Biochemist: The target is the carrier domain of the nonribosomal peptide synthase RoqA from Penicillium rubens, and the binder is a nanobody.

Target sequence: KPTTEQERFVRASFATALSLNEEAIGMDDSFFALGGDSITAMRVLTLCRRRNMAISMQEFLSKNTVTLFCKHVILIQ

Starting binder: EVQLVESGGGLVQAGESLRLSCAASGSIANAQQVGWYRQPPGKQREGVAAILIGGVLFYAESVKGRFAISKANAKNTVYLQMNSLRPEDTAVYYCKVVRDGTSYWGQGTQVTVSS

Predicted complex (target, then binder):
């Protein structure tokens, strides 16, 4: 399902934060519908920032699928 | 320490409405998140509705337009208005509050929707 390295990494970050297998993370599944919350959302942002992908918490709350995250993330560095 | 007690669940017919309440033993005014999750029979617990940081509202796609979350800070209570209920809404519904970096869960209330 993921077609880019960014998408693969973001999906893996969702899985890590939620303690789910990557295969359970659909590209268009809402992070919060999968059981996420504001604490686990911060973990996703932290993991992705280590790969130079930045998005604000407010923007992630509205762009909360792997697909939407990747469309709106800012690559830094 | 926050204790959460859900009420308002029950058995209803499809198309009817229910209102769930979640009474918190402490302040929810500064909570990072208040919300409702549900666990359908034999399935994983899933997020239903939440009021997130900054007042951002989340609704699962399956409940948009039918469910409405609200809170009354003065009563330390979170509500879920559930309209146009369907058999697939059958689940144990859990209240969740995130405050000071800690998640608190209620014990759950059963909602059963018959056709």
């Amino acid at each position: 399902k993921p077609t880019t390295e960014q998408e693969r990494f973001v999906r893996a970050s969702f899985a890590t934060a939620l303690s789910l297998n990557e295969e359970a993370i659909g590209m268009d599944d809402s992070f919060f519908a999968l059981g996420g919350d504001s604490i686990t959302a911060m973990r996703v942002l932290t993991l992705c920032r280590r790969r130079n992908m930045a998005i604000s918490m407010q923007e992630f709350l509205s762009k909360n699928t792997v697909t939407l995250f990747c469309k709106h993330v800012i690559l830094i560095q | 320490e926050v204790q959460l007690v859900e009420s308002g669940g029950g058995l209803v017919q499809a198309g009817e409405s229910l209102r769930l309440s979640c009474a918190a033993s402490g302040s929810i005014a500064n909570a990072q998140q208040v919300g409702w999750y549900r666990q359908p029979p034999g399935k994983q617990r899933e997020g239903v509705a939440a009021i997130l940081i900054g007042g951002v509202l989340f609704y699962a796609e399956s409940v948009k337009g039918r469910f409405a979350i609200s809170k009354a800070n003065a009563k330390n209570t979170v509500y879920l208005q559930m309209n146009s209920l369907r058999p697939e809404d059958t689940a144990v519904y859990y209240c969740k509050v995130v405050r000071d970096g800690t998640s608190y869960w209620g014990q759950g209330t059963q909602v059963t929707v018959s056709s």

Where is the site?

Structural biologist: Numbering each chain sequentially, it centers on the target's Gly35 to Asp37 loop and the helical residues Phe32, Ala33, Ser38, Ile39 and Leu61. All structures and outcomes here are computed predictions, plausible but unmeasured.

Biochemist: Our template is the best design so far, initially the starting one. What does Gln33 to Glu in CDR1 do to affinity?

Structural biologist: It lowers predicted affinity. Gln33 rests against the target's Asp37 and hydrogen-bonds to the Ser38 backbone. The mutant cannot be placed reliably, perhaps because glutamate and Asp37 repel each other.

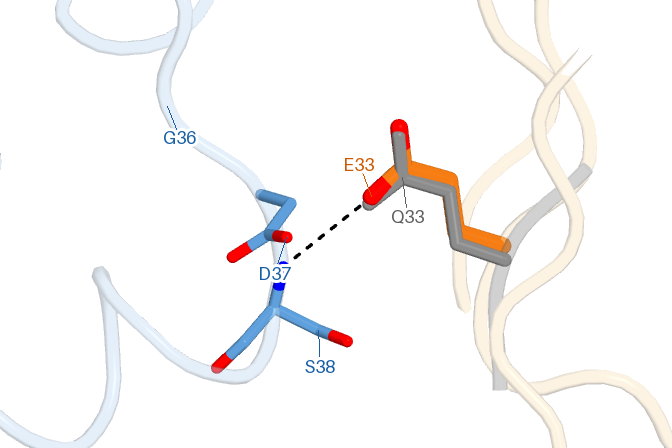
Gln33 to Glu near target Gly36, Asp37 and Ser38, with the old side chain gray, the new one orange and the target blue. Here and below, any dashes link polar atoms that lie close in one sampled model; the discussion ignores those that don't recur across predictions.

Biochemist: Rate Gln33 to Asn together with Thr102 to Met and Ser103 to Tyr in CDR3.

Structural biologist: Harmful to predicted binding. In the template, Thr102 grazes the target's Ile39 and Ser103 hydrogen-bonds to Asp37. Bulkier replacements might not fit, but the mutant's pose is uncertain and the blame cannot be divided.

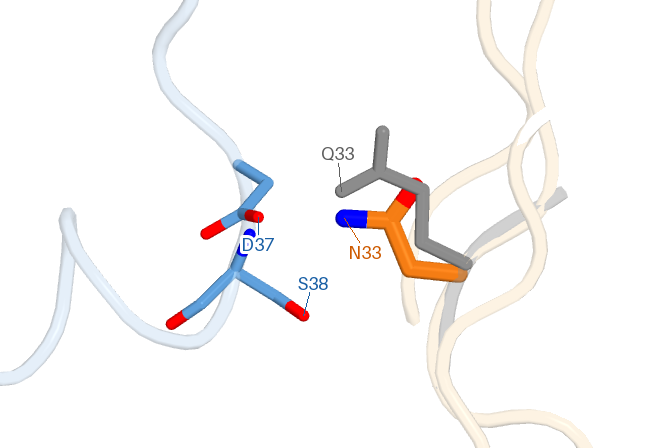
Gln33 to Asn, overlaid on the template's pose, near target Asp37 and Ser38.

Biochemist: Does Gln33 to Asn alone weaken or strengthen the association?

Structural biologist: It is predicted to weaken it, leaving no dependable pose. Asparagine keeps the amide but is one carbon shorter, so in this template it may reach the target's Asp37 and Ser38 less easily.

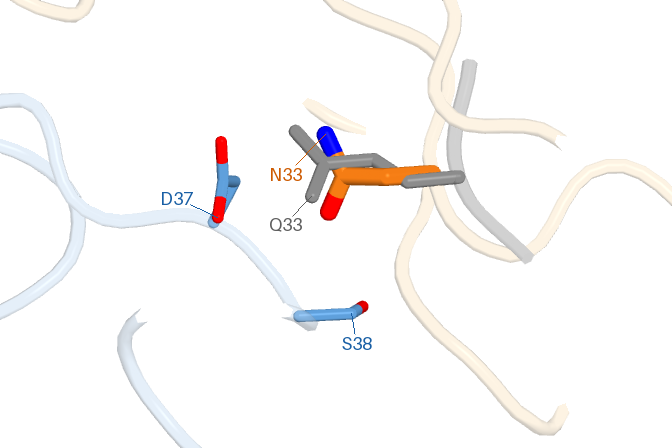
Gln33 to Asn beside target Asp37 and Ser38.

Biochemist: With Gln33 to Asn, Gly101 to Asp and Ser103 to Arg, is binding tighter or looser?

Structural biologist: Tighter, by prediction, and this mutant becomes the template. Arg103 replaces serine's hydrogen bond with a salt bridge to the target's Asp37 and lies against both Asp37 and Ile39. The binder's Val98 also meets Asp37. Asn33 keeps glutamine's contacts, and position 101 still only brushes Ile39. The new charge pair probably drives the gain, though this mutant does not isolate it.

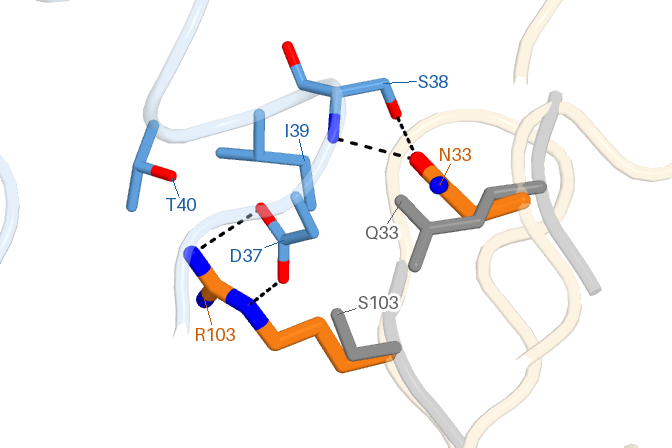
Gln33 to Asn and Ser103 to Arg with target Asp37, Ser38 and Ile39.

Biochemist: Would Phe58 to Ile, Asp101 to Leu and Arg103 to Gln be a step backward?

Structural biologist: Yes, modelled binding worsens greatly, and no clear pose emerges. Phe58 in CDR2 covers the target's Phe32 and Ala33 in the template. Losing that ring or the Arg103 salt bridge could each contribute.

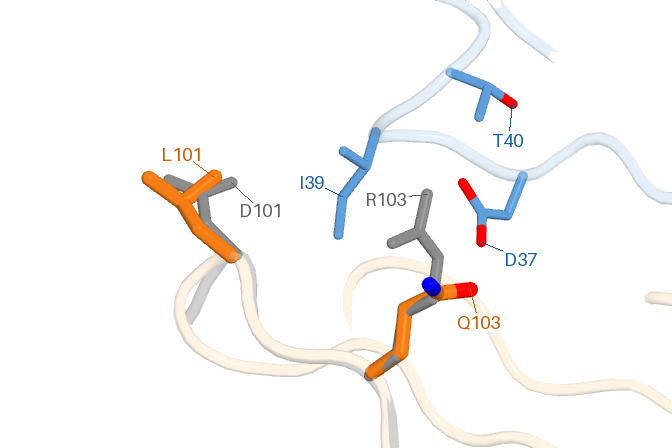
Arg103 to Gln and Asp101 to Leu, overlaid on the template's pose, near target Asp37 and Ile39.

Biochemist: What does Leu52 to Phe in CDR2 do to affinity?

Structural biologist: It raises predicted affinity greatly, and the template takes it on. Both side chains contact the target's Phe32 and Leu61, but the larger ring presumably fills that hydrophobic patch better. Elsewhere, the binder's Phe58 picks up target Ser30, while Asn33 and Arg103 lose their packing against Asp37. The salt bridge stays.

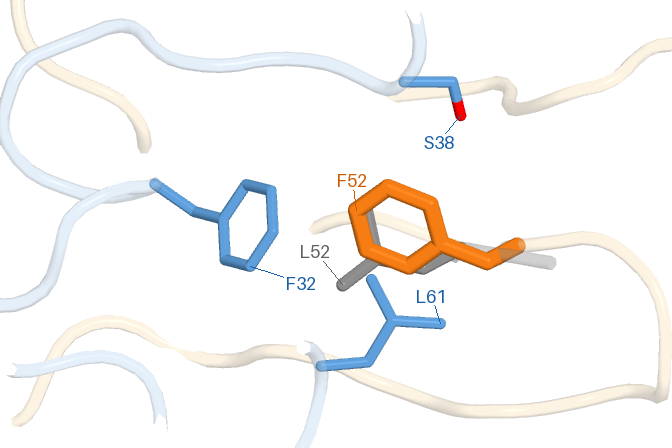
Leu52 to Phe with target Phe32, Ser38 and Leu61.

Biochemist: How do you rate returning Arg103 to Ser?

Structural biologist: Very harmful, the predictions say. The mutant has no settled pose. Serine can neither form the salt bridge to the target's Asp37 nor match arginine's reach toward Ile39, which supports crediting arginine for the earlier gain.

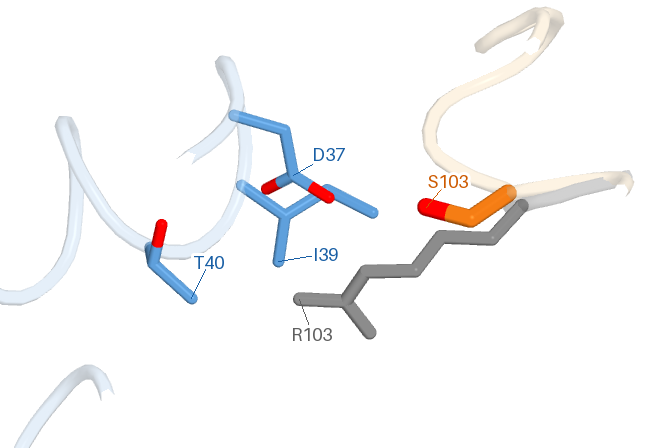
Arg103 to Ser, overlaid on the template's pose, near target Asp37, Ile39 and Thr40.

Biochemist: Does Arg103 to Ala weaken or strengthen the association?

Structural biologist: It sharply weakens the computed association, and placement is again uncertain. A methyl group offers the target's Asp37 neither charge nor a hydrogen bond, consistent with the serine result.

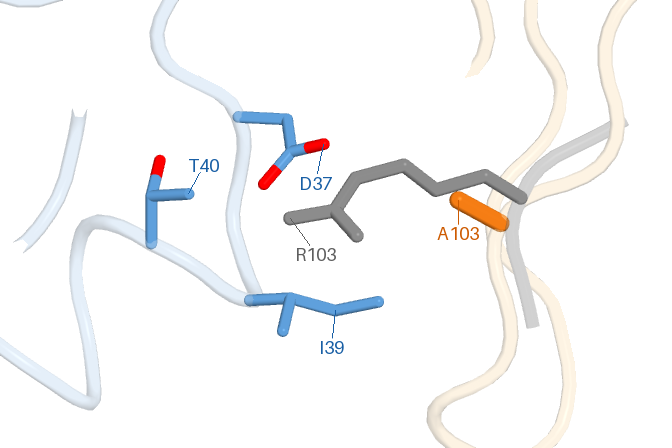
Arg103 to Ala near target Asp37, Ile39 and Thr40.

Biochemist: Does the Phe52 to Tyr mutant bind more tightly or more loosely?

Structural biologist: Far more loosely, as modelled, with no trustworthy pose. The only addition is a hydroxyl, which may be costly to bury near the target's nonpolar Phe32 and Leu61.

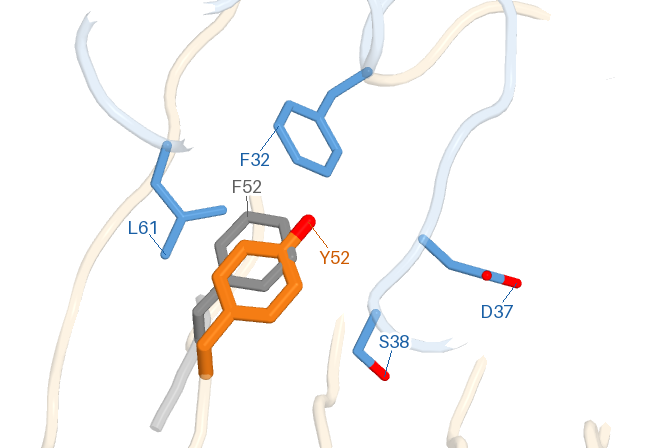
Phe52 to Tyr with target Phe32, Asp37, Ser38 and Leu61.

Biochemist: Would Asn33 to Lys, Phe52 to Leu and Phe58 to Trp set the binder back?

Structural biologist: Yes, predicted binding falls steeply. The template's Asn33 hydrogen-bonds to target Ser38, and both rings meet target Phe32, but the mutant's contacts cannot be assigned. Leucine undoes an earlier gain, so lysine and tryptophan cannot be judged separately.

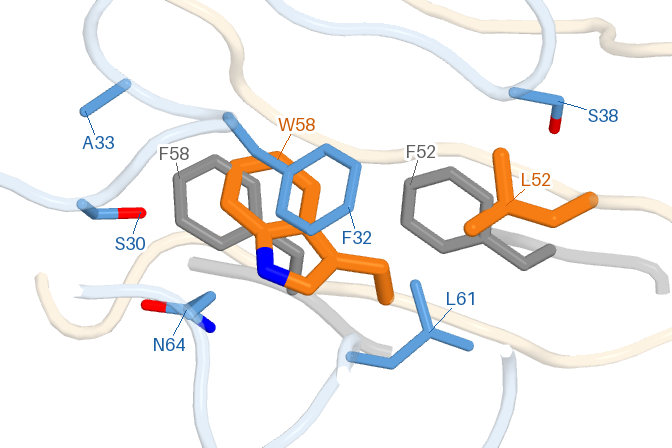
Phe58 to Trp and Phe52 to Leu near target Ser30, Phe32, Ala33 and Leu61.

Biochemist: What does Val56 to Ile in CDR2 do to affinity?

Structural biologist: It leaves predicted affinity about the same, so the template keeps valine. Isoleucine retains the contact with target Leu61 and adds Gln58, but the extra contact brings no evident benefit.

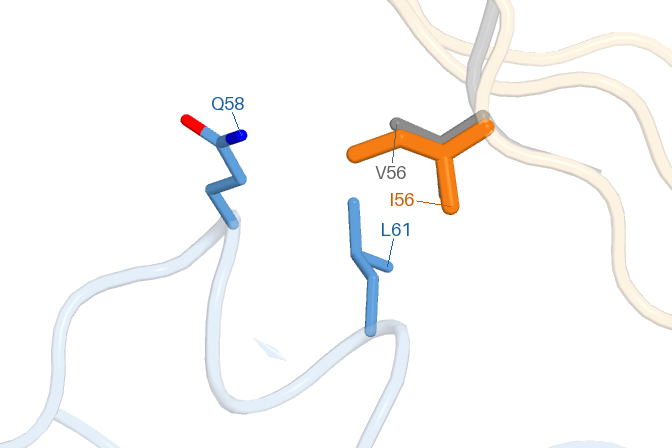
Val56 to Ile beside target Gln58 and Leu61.

Biochemist: Rate Phe58 to Thr.

Structural biologist: Harmful to modelled binding. Threonine still touches the target's Phe32 but gives up Ser30 and Ala33. The binder's Tyr37 and Ala50 now meet Phe32, while its Phe52 loses Phe32 and gains Asp37. A small polar side chain apparently covers this surface less well, even with repacking.

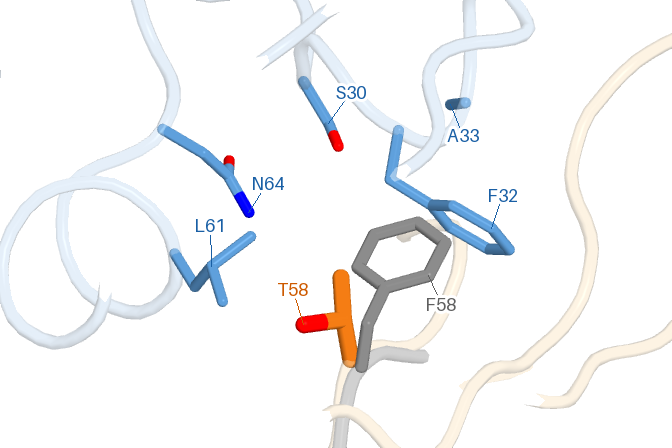
Phe58 to Thr with target Ser30, Phe32 and Ala33.

Biochemist: Do Phe52 to Leu, Phe58 to Tyr and Arg103 to Gln weaken or strengthen the association?

Structural biologist: They are expected to weaken it severely, and the pose is unresolved. Shrinking the side chain on the target's Phe32 and Leu61 while removing a charge from beside Asp37 could explain that, whatever Tyr58 does.

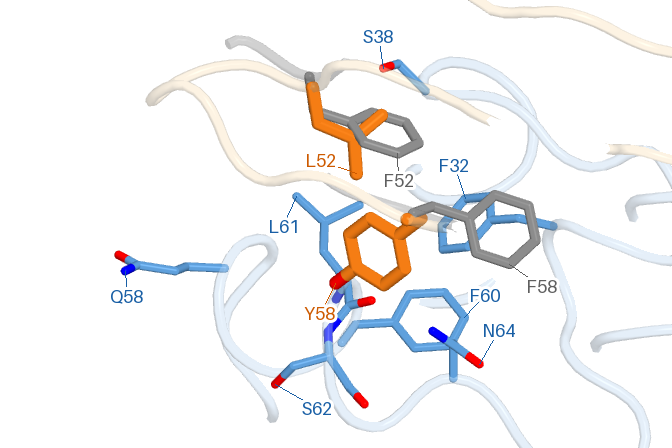
Phe58 to Tyr and Phe52 to Leu, overlaid on the template's pose, near target Phe32 and Leu61.

Biochemist: Is binding tighter or looser on returning Asn33 to Gln?

Structural biologist: Tighter in the prediction, so this becomes the template. Glutamine keeps the hydrogen bond to the target's Ser38 backbone, drops one to its side chain and regains packing on Asp37. The binder's Gly47 adds a backbone hydrogen bond with target Phe32, its Phe52 meets Ser38, and its Lys96 leans on Asp37. Meanwhile Phe58 leaves target Ser30 and Val98 leaves Asp37. The longer amide may seat the whole interface better.

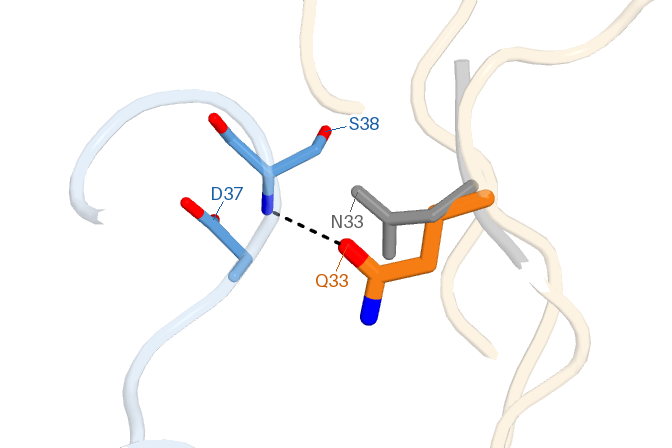
Asn33 to Gln beside target Asp37 and Ser38.

Biochemist: Would the binder edits Gln32 to Pro, Phe52 to Arg and Val98 to Phe be a step backward?

Structural biologist: Yes, a large one for predicted binding. In the template, Gln32 skims target Ser38 and Val98 sits against Ile39. The mutant lacks a credible pose. Arginine on the hydrophobic patch is one suspect, but proline could distort CDR1 and phenylalanine could crowd Ile39.

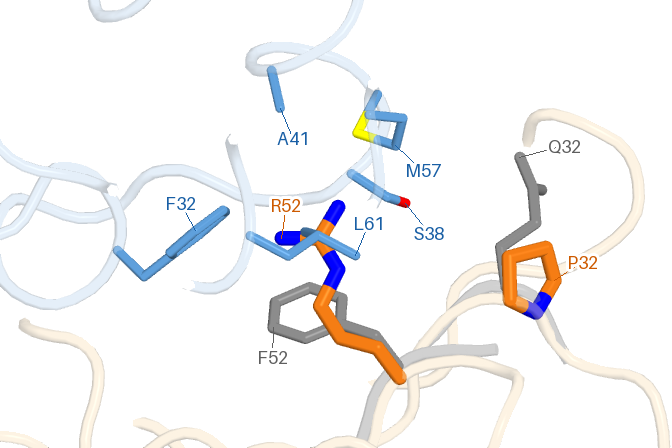
Phe52 to Arg and Gln32 to Pro, overlaid on the template's pose, near target Phe32, Ser38 and Leu61.

Biochemist: What does Phe52 to Tyr do to affinity in the present template?

Structural biologist: It greatly reduces predicted affinity. Tyrosine touches the same target residues, Phe32, Ser38 and Leu61, so the contacts do not explain the loss. A poorly accommodated hydroxyl remains a possibility.

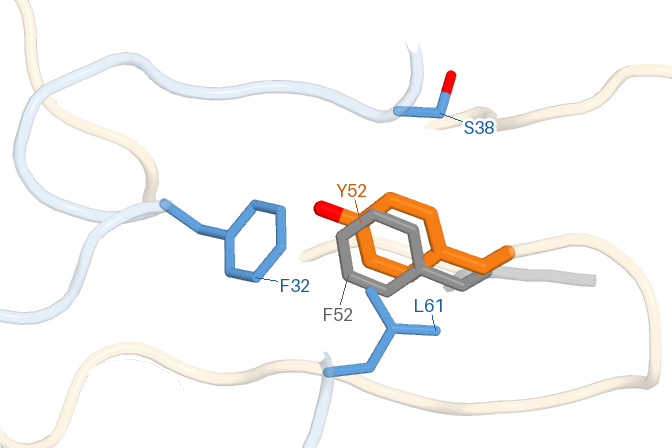
Phe52 to Tyr with target Phe32, Ser38 and Leu61.

Biochemist: Which design is best overall?

Structural biologist: The one carrying Leu52 to Phe, Gly101 to Asp and Ser103 to Arg, with Gln33 restored. It is predicted to bind far better than the start, with a confidently modelled interface.

Final binder: EVQLVESGGGLVQAGESLRLSCAASGSIANAQQVGWYRQPPGKQREGVAAIFIGGVLFYAESVKGRFAISKANAKNTVYLQMNSLRPEDTAVYYCKVVRDDTRYWGQGTQVTVSS

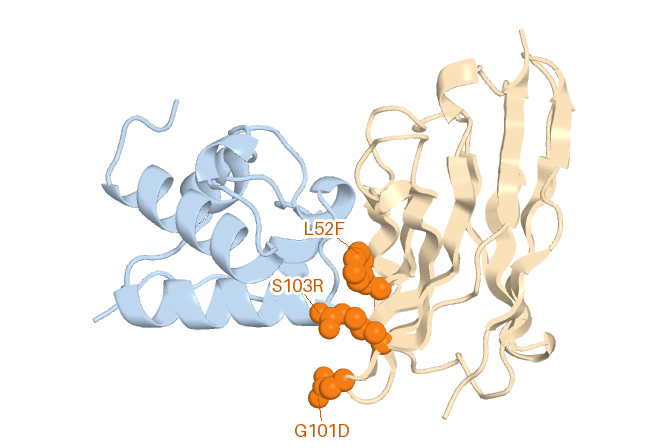
The final complex, with the target pale blue, the binder pale orange and the side chains that differ from the start as orange spheres.

Biochemist: What does this target want from a binder?

Structural biologist: The predictions favor positive charge around the target's Asp37, supplied by Lys96 and Arg103, and a long neutral amide, Gln33, reaching the Ser38 backbone. They favor phenylalanine at binder positions 52 and 58, over the patch formed by target Phe32, Ala33 and Leu61. The binder's Val56 and Val98 add nonpolar contacts, and its framework Tyr37 and Gly47, never varied, hydrogen-bond to the target's backbone. Asp101 has no demonstrated role of its own.

They disfavor an acid at binder position 33, a hydroxyl on the ring at 52, a small polar residue at 58 and short uncharged side chains at 103.